# Tuning a minibinder against a Vibrio GGDEF domain-containing protein

The target is a GGDEF domain-containing protein from an unclassified Vibrio.

Target sequence: ELTGCYSRFKGNQLIEQQIQRAQPFTLLYIDLDGFKAVNDEFGHDAGDKVLQITAQRILHLLDDGQFATRIGGDEVILCLPNIEDTKELEQFQSFLQHACRAPMFIHFQNVHIGLSVGLARFPHEGSCSDSLIQHADQMMYLTKRSRT

Starting binder: SLQEAQEAVAYRVAEERGFEPPLLMILHENELTALLARIDPETGLKEYRYVTIYPDENGEIVVRDN

The two are predicted to dock like this:
Amino acid sequence: ELTGCYSRFKGNQLIEQQIQRAQPFTLLYIDLDGFKAVNDEFGHDAGDKVLQITAQRILHLLDDGQFATRIGGDEVILCLPNIEDTKELEQFQSFLQHACRAPMFIHFQNVHIGLSVGLARFPHEGSCSDSLIQHADQMMYLTKRSRT
Amino acid sequence: SLQEAQEAVAYRVAEERGFEPPLLMILHENELTALLARIDPETGLKEYRYVTIYPDENGEIVVRDN
Repeated sequence: ELTGCYSRFKGNQLIEQQIQRAQPFTLLYIDLDGFKAVNDEFGHDAGDKVLQITAQRILHLLDDGQFATRIGGDEVILCLPNIEDTKELEQFQSFLQHACRAPMFIHFQNVHIGLSVGLARFPHEGSCSDSLIQHADQMMYLTKRSRT
Repeated sequence: SLQEAQEAVAYRVAEERGFEPPLLMILHENELTALLARIDPETGLKEYRYVTIYPDENGEIVVRDN
């Protein structure tokens, strides 16, 4: 896989396994702000490098048992087992934003992207993979709208 | 090199302050940002911090907390 993230199918399997363990976890639904513009302005090769660099930055921040899955061109889900504390989640999101917004040097230019992130906590915001993902997606979309 | 010195400082800072080895180091325009984490022993929660390591006007490597 280009990004090193799990495929959509494998990621769904792992999320369902977490649900079957009946232990709480948090999903982060992530969208790359400005990704289409990078592709349009600098071409798909640049977009691919943005994805690779972003994914590697994300993967470096994860602990054992946490994982990332790519579900679309510029959409990634993180599964964070046993993280429920609001303050811890807020700090992780800030950390994630800082790491991923750092400039990328691609084709001799500094490229900048942002992240829109939404949360869903199992079992509080859903009882199955699809409903948790949908909730996190809706929250992410609201965040994206408010950033304009 | 400057980058190697900045990375060494990042590892030293992490160790001195009780953090895990840097999770990620990002270099941009001679500033290296080191992303650090540790388990806070009093709360048991993960604590996330970052520091910026750069040469000052005299070329000395300094650390800026954020």

Every structure and every change in binding described here was predicted by computation, and none was confirmed by measurement.

## Trial 1: K to Q at position 46

The starting binder, which served as the reference, had no reliable placement on the target, so K46 in its third strand had no assignable partners. Changing it to Q was predicted to be neutral for affinity. Removing the positive charge left the placement just as uncertain, and the mutation was not kept.

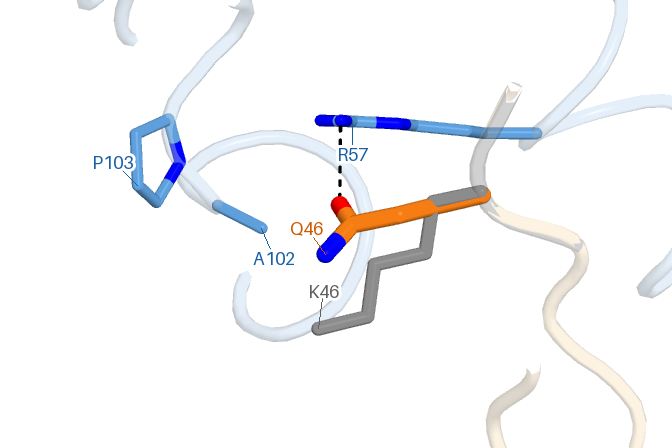
K to Q at binder position 46 near target R57, A102 and P103, with the old binder overlaid on the new pose, the old side chain gray, the new one orange and target residues blue. Here and below, any dashes link polar atoms that lie close in one sampled model; a bond that most other predictions lack is treated as absent in the text.

## Trial 2: L to D at position 36

L36, in the second strand, likewise had no known contacts. With D there, the binder was predicted to grip less firmly than the reference. Aspartate is generally a poor strand former, which may have mattered, but there was still no defined interface to inspect.

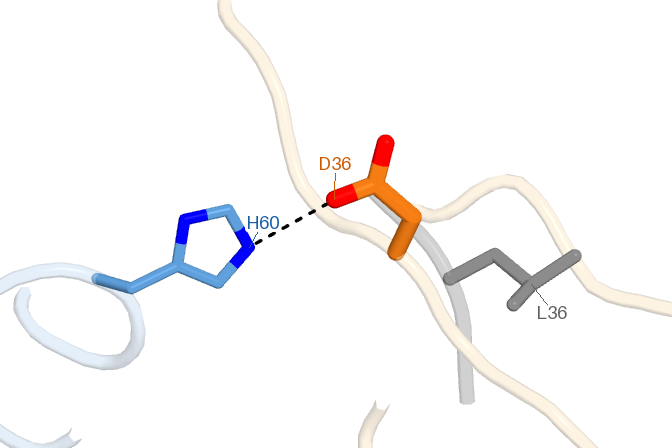
L to D at binder position 36 near target H60, with the old binder overlaid on the new pose.

## Trial 3: Y to F at position 50

This mutation removed the hydroxyl from Y50, a third-strand residue whose partners were undefined. The model suggested looser binding. The variant did not settle on the target either, so I could not tie the loss to a particular hydrogen bond.

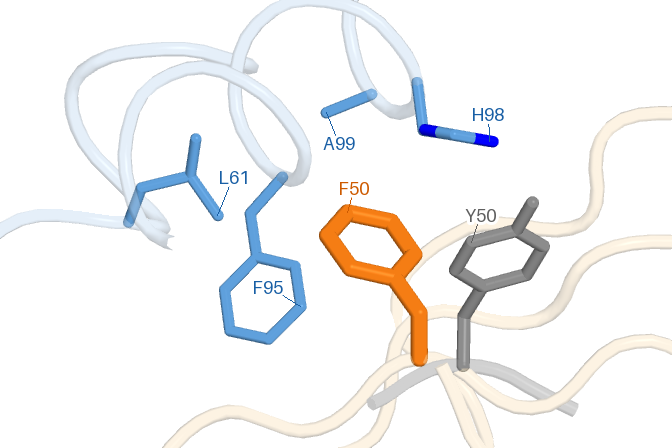
Y to F at binder position 50, with target L61, F95, H98 and A99.

## Trial 4: E to A at position 47

E47, also in the third strand and without assignable contacts, was cut back to A. The variant was computed to be a worse binder than the reference. Its position on the target remained unresolved, leaving no structural explanation.

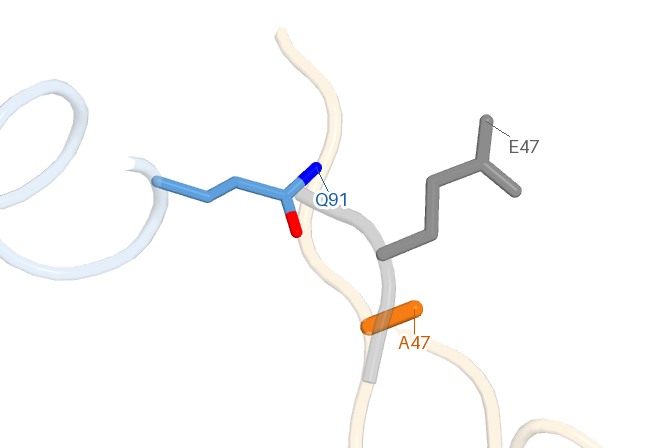
E to A at binder position 47, with target Q91.

## Trial 5: L to V at position 36

Here L36, with its partners unknown, was replaced by the smaller but still hydrophobic V. Predicted affinity came out lower, again without a trustworthy pose. Since both D and V fell short, the longer hydrophobic side chain of leucine may have been useful here.

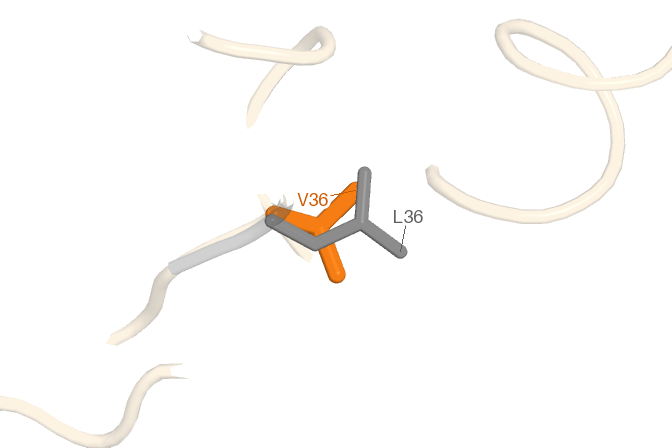
L to V at binder position 36, with the old binder overlaid on the new pose and no target residue close enough to draw.

## Trial 6: K to R at position 46

K46, still without defined contacts, was changed to R, preserving its charge. This was predicted to reduce affinity. No dependable complex emerged to explain why, and the starting binder remained the reference.

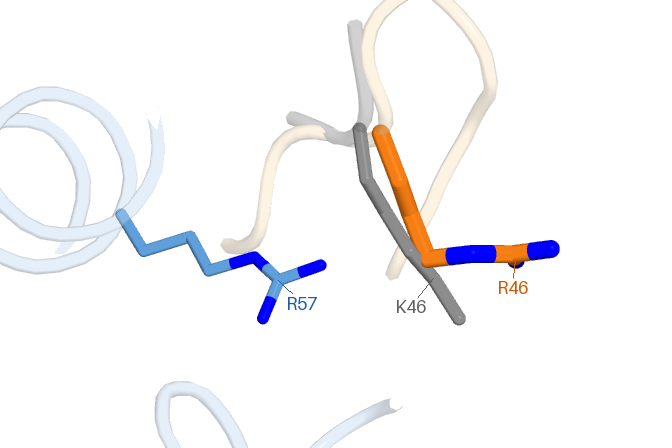
K to R at binder position 46 near target R57, with the old binder overlaid on the new pose.

## Trial 7: L to K at position 23

L23, in the first strand, had no established partners when it was changed to K. The resulting binder was predicted to hold the target more firmly, and it became the reference.

There was now a credible pose, in which K23 lay against target L61 and F95 and formed a salt bridge with target D63. Lysine has a hydrocarbon stem and a charged tip, which suits a hydrophobic patch with an acid at its edge. That charge pair probably helped fix the binder's position.

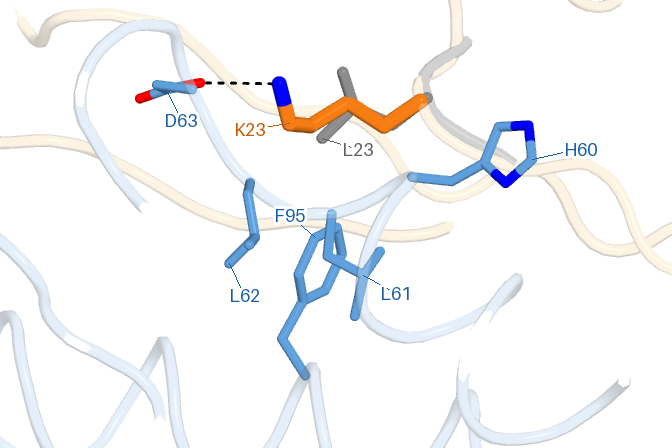
L to K at binder position 23, with target H60, L61, L62, D63 and F95.

## Trial 8: T to A at position 33

T33, in the second strand, only grazed target H98. Trimming it to A gave much tighter predicted binding, and the mutation was carried forward.

The binder shifted, and A33 came to rest on target F95. Binder K23 gained hydrogen bonds to the backbone of target H60 and L62, and binder M25 reached target A99, while binder L24 left target R57, H60 and L61. I suspect that removing threonine's branched side chain let the strand seat more snugly against the helix bearing F95.

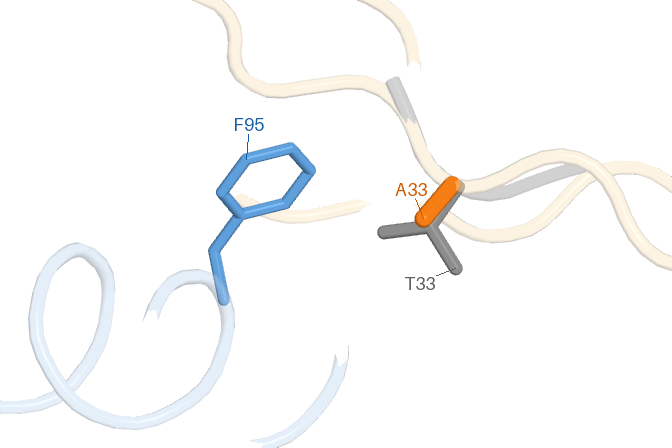
T to A at binder position 33 near target F95, with the old binder overlaid on the new pose.

## Trial 9: L to I at position 35

L35, further along the second strand, nestled against target F92 and F95. The I variant was predicted to be a far worse binder than the reference.

I35 kept F95 but traded F92 for target L61, and the pose moved. Despite some new packing along the first strand, binder K23 lost both its contact with L61 and its salt bridge to target D63. Isoleucine branches closer to the backbone than leucine does, and that shape apparently fitted the aromatic pair poorly.

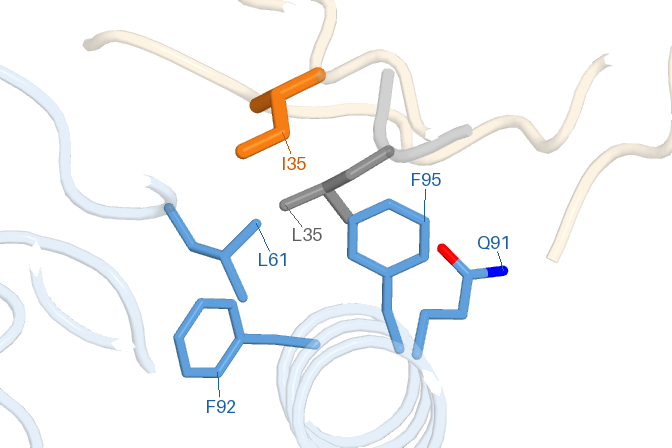
L to I at binder position 35, with target L61, Q91, F92 and F95.

## Trial 10: A to V at position 33

The methyl group of A33 sat against target F95, and V added two carbons to it. Predicted affinity fell steeply, and the binder no longer had a reliable pose. Valine and threonine both branch at the beta carbon, and both did much worse than alanine, so the likely problem was lack of room rather than polarity.

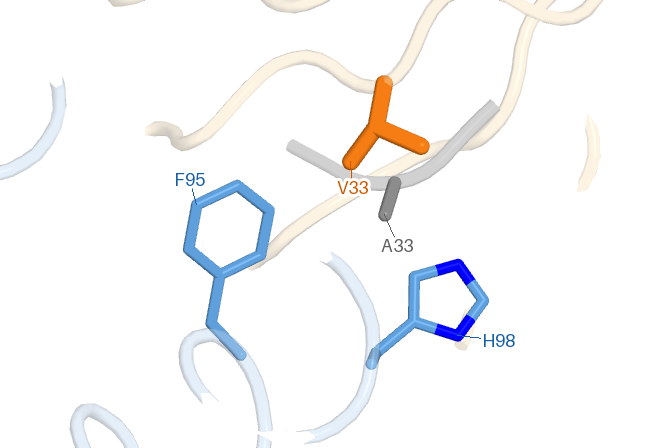
A to V at binder position 33, with target F95 and H98.

## Trial 11: K to R at position 46

In the current reference, K46 formed a salt bridge with target D63, touched target I83 and made a backbone-to-backbone hydrogen bond with target N82. Changing it to R was predicted to enhance affinity, and this variant became the reference.

R46 retained the salt bridge and backbone bond, gave up I83 and pressed against D63 itself. Its broad guanidinium group plausibly engaged the carboxylate better. The same mutation had been unfavorable in trial 6, perhaps because that binder had no settled pose to present it to D63.

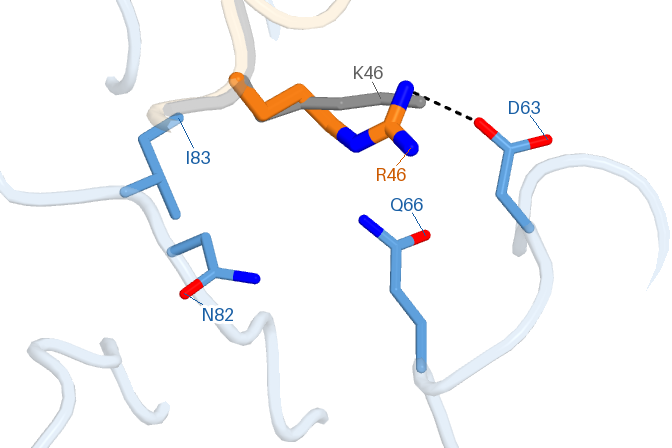
K to R at binder position 46, with target D63, Q66, N82 and I83.

## Trial 12: H to F at position 28

H28, in the first strand, made no lasting contact with the target. With F in its place, the binder was expected to grip about as firmly as the reference. The new ring found no steady partner either, so its hydrophobicity seemed to go unused, and H28 stayed.

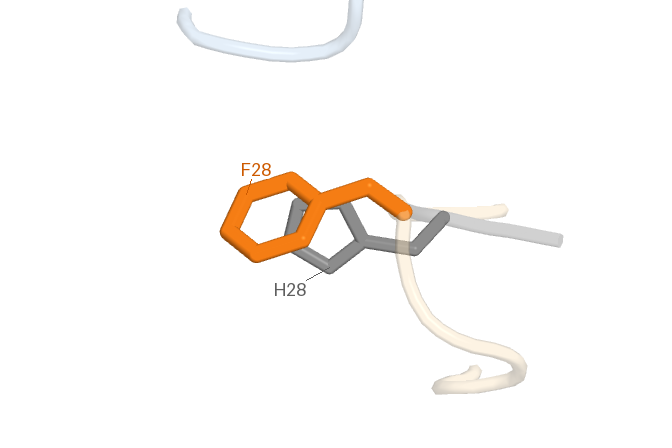
H to F at binder position 28, with no target residue close enough to draw.

## Trial 13: E to K at position 20

E20, in a binder loop, put a negative charge close to target D63. Reversing that charge with K left predicted binding on par with the reference, and the mutation was not adopted.

K20 did form a salt bridge with D63, but binder K23 lost its own. With binder R46 also there, the aspartate may already have had all the positive partners it could use.

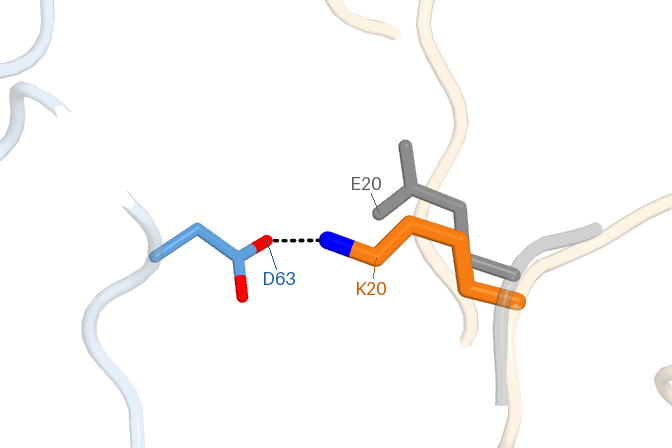
E to K at binder position 20, with target D63.

## Trial 14: L to I at position 45

L45, in the third strand, leaned on target N82. The I variant was computed to be a much poorer binder. I45 only brushed N82, suggesting that leucine's shape reached this loop better. Branching beside the backbone bond made by binder R46 could also have been awkward, although no loss of that bond was seen.

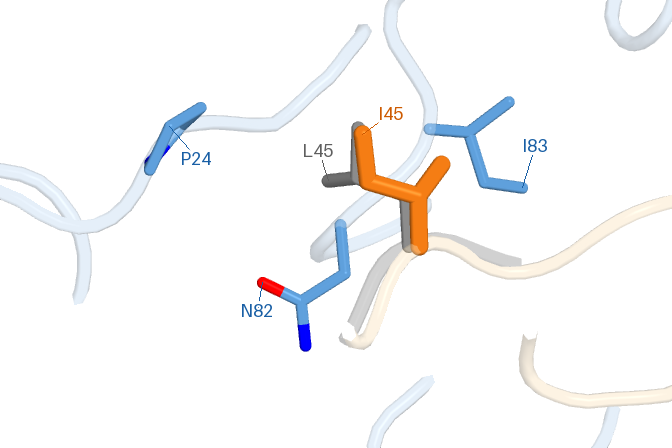
L to I at binder position 45, with target P24, N82 and I83.

## Trial 15: A to E at position 5

A5 lay in the binder's first helix and had no persistent target contact. After the change to E, predicted affinity was essentially unchanged. The glutamate also stayed clear of the target, which probably explained the indifference, and the reference kept A5.

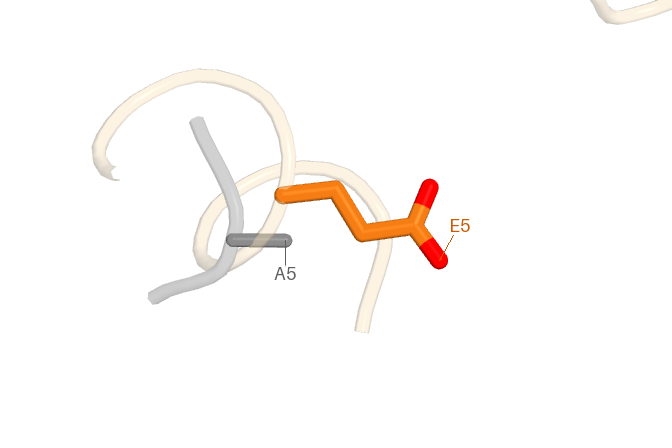
A to E at binder position 5, with no target residue close enough to draw.

## Trial 16: Y to A at position 50

Y50 spread over target S94, F95 and H98, hydrogen-bonded to H98, and used its backbone to bond with target Q91. Replacing it with A was predicted to reduce affinity greatly.

A50 kept the backbone bond and contact with F95, but S94 and H98 were lost, as was the bond from binder N66 to Q91. A methyl group evidently could not cover this much helix. The earlier setback with F hinted that the hydroxyl mattered too, although that comparison lacked a reliable pose.

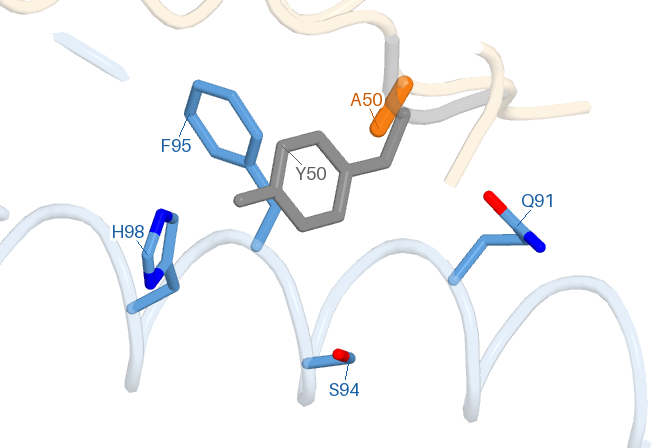
Y to A at binder position 50, with target Q91, S94, F95 and H98.

## Trial 17: N to L at position 66

N66, the binder's last residue, made a backbone hydrogen bond to target Q91. With L there, the modelled grip was far weaker than the reference's.

L66 lay against target F95 instead, and the binder shifted. Binder M25 picked up target H60 and L61, and binder E31 bonded to target H98, but the bridge from binder K23 to target D63 and the contact of binder L35 with target F92 disappeared. The hydrophobic terminus may have drawn the binder away from these more valuable interactions.

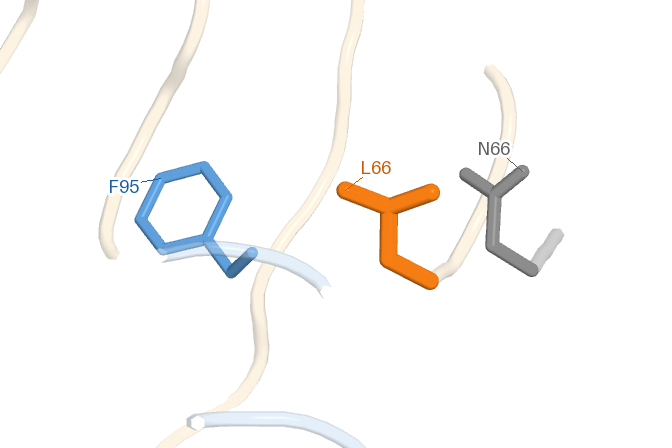
N to L at binder position 66, with target F95.

## Trial 18: A to I at position 34

A34, in the second strand, made only glancing contact with target F95. The I variant was predicted to bind about as well as the reference and was not retained.

I34 still just skimmed F95, while binder Y50 gained some packing against target Q91. Neighboring side chains in a strand point to opposite faces, which could explain why bulk was tolerated here but not at position 33.

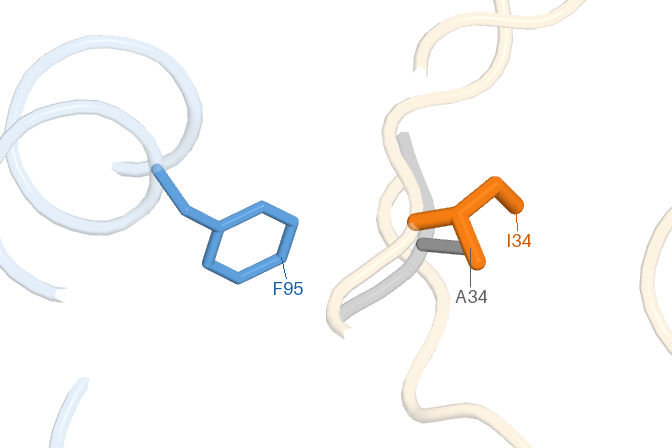
A to I at binder position 34, with target F95.

## Trial 19: K to L at position 23

K23 rested on target L61 and paired with target D63. Restoring the original L made predicted affinity much lower.

L23 kept the L61 contact but could not form the salt bridge. Binder L24 returned to target R57 and L61 and also met F95, while binder M25 lost target R57 and A99. Together with trial 7, this suggested that the charged tip helped hold the first strand in a favorable position.

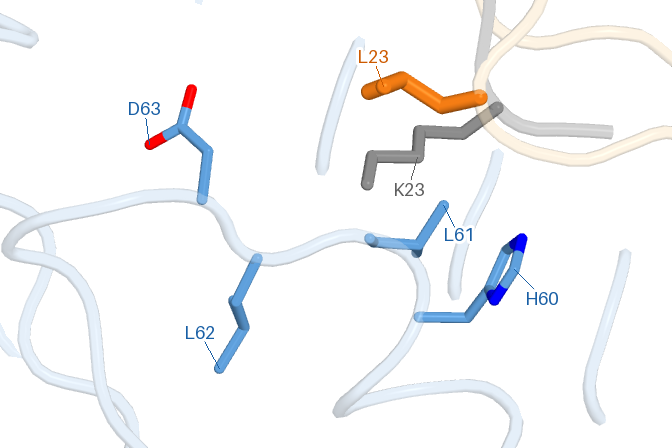
K to L at binder position 23, with target H60, L61, L62 and D63.

## The final design and what the target wants

The best design was the reference from trial 11, carrying L to K at position 23, T to A at position 33 and K to R at position 46. It had a well-defined modelled interface and was predicted to bind far better than the start.

Final binder: SLQEAQEAVAYRVAEERGFEPPKLMILHENELAALLARIDPETGLREYRYVTIYPDENGEIVVRDN

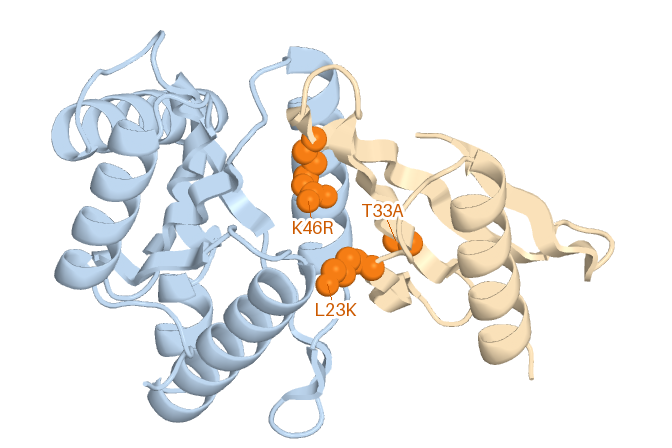
The whole final complex, with the target pale blue, the binder pale orange and side chains that differ from the start shown as orange spheres.

The predictions favor a close fit to the target helix bearing F92, F95 and H98. The binder needs a small residue at 33, leucine at 35 and a large aromatic, preferably tyrosine, at 50. At target D63 they favor two long positive side chains, lysine at 23 and, once the pose is established, arginine at 46. Leucine at 45 and the backbone of 46 secure the loop at target N82, and asparagine is preferred over leucine at the binder's end, near target Q91.

Binder M25, L27, Y48 and R49 also contribute modelled contacts, including a salt bridge from R49 to target E88, but their side chains were never varied. Little is expected from a third positive charge near D63, or from changes at binder positions 5, 28 and 34. The predictions argue most strongly against beta-branched residues at 33, 35 and 45, removing the ring at 50, and placing leucine at 23 or 66.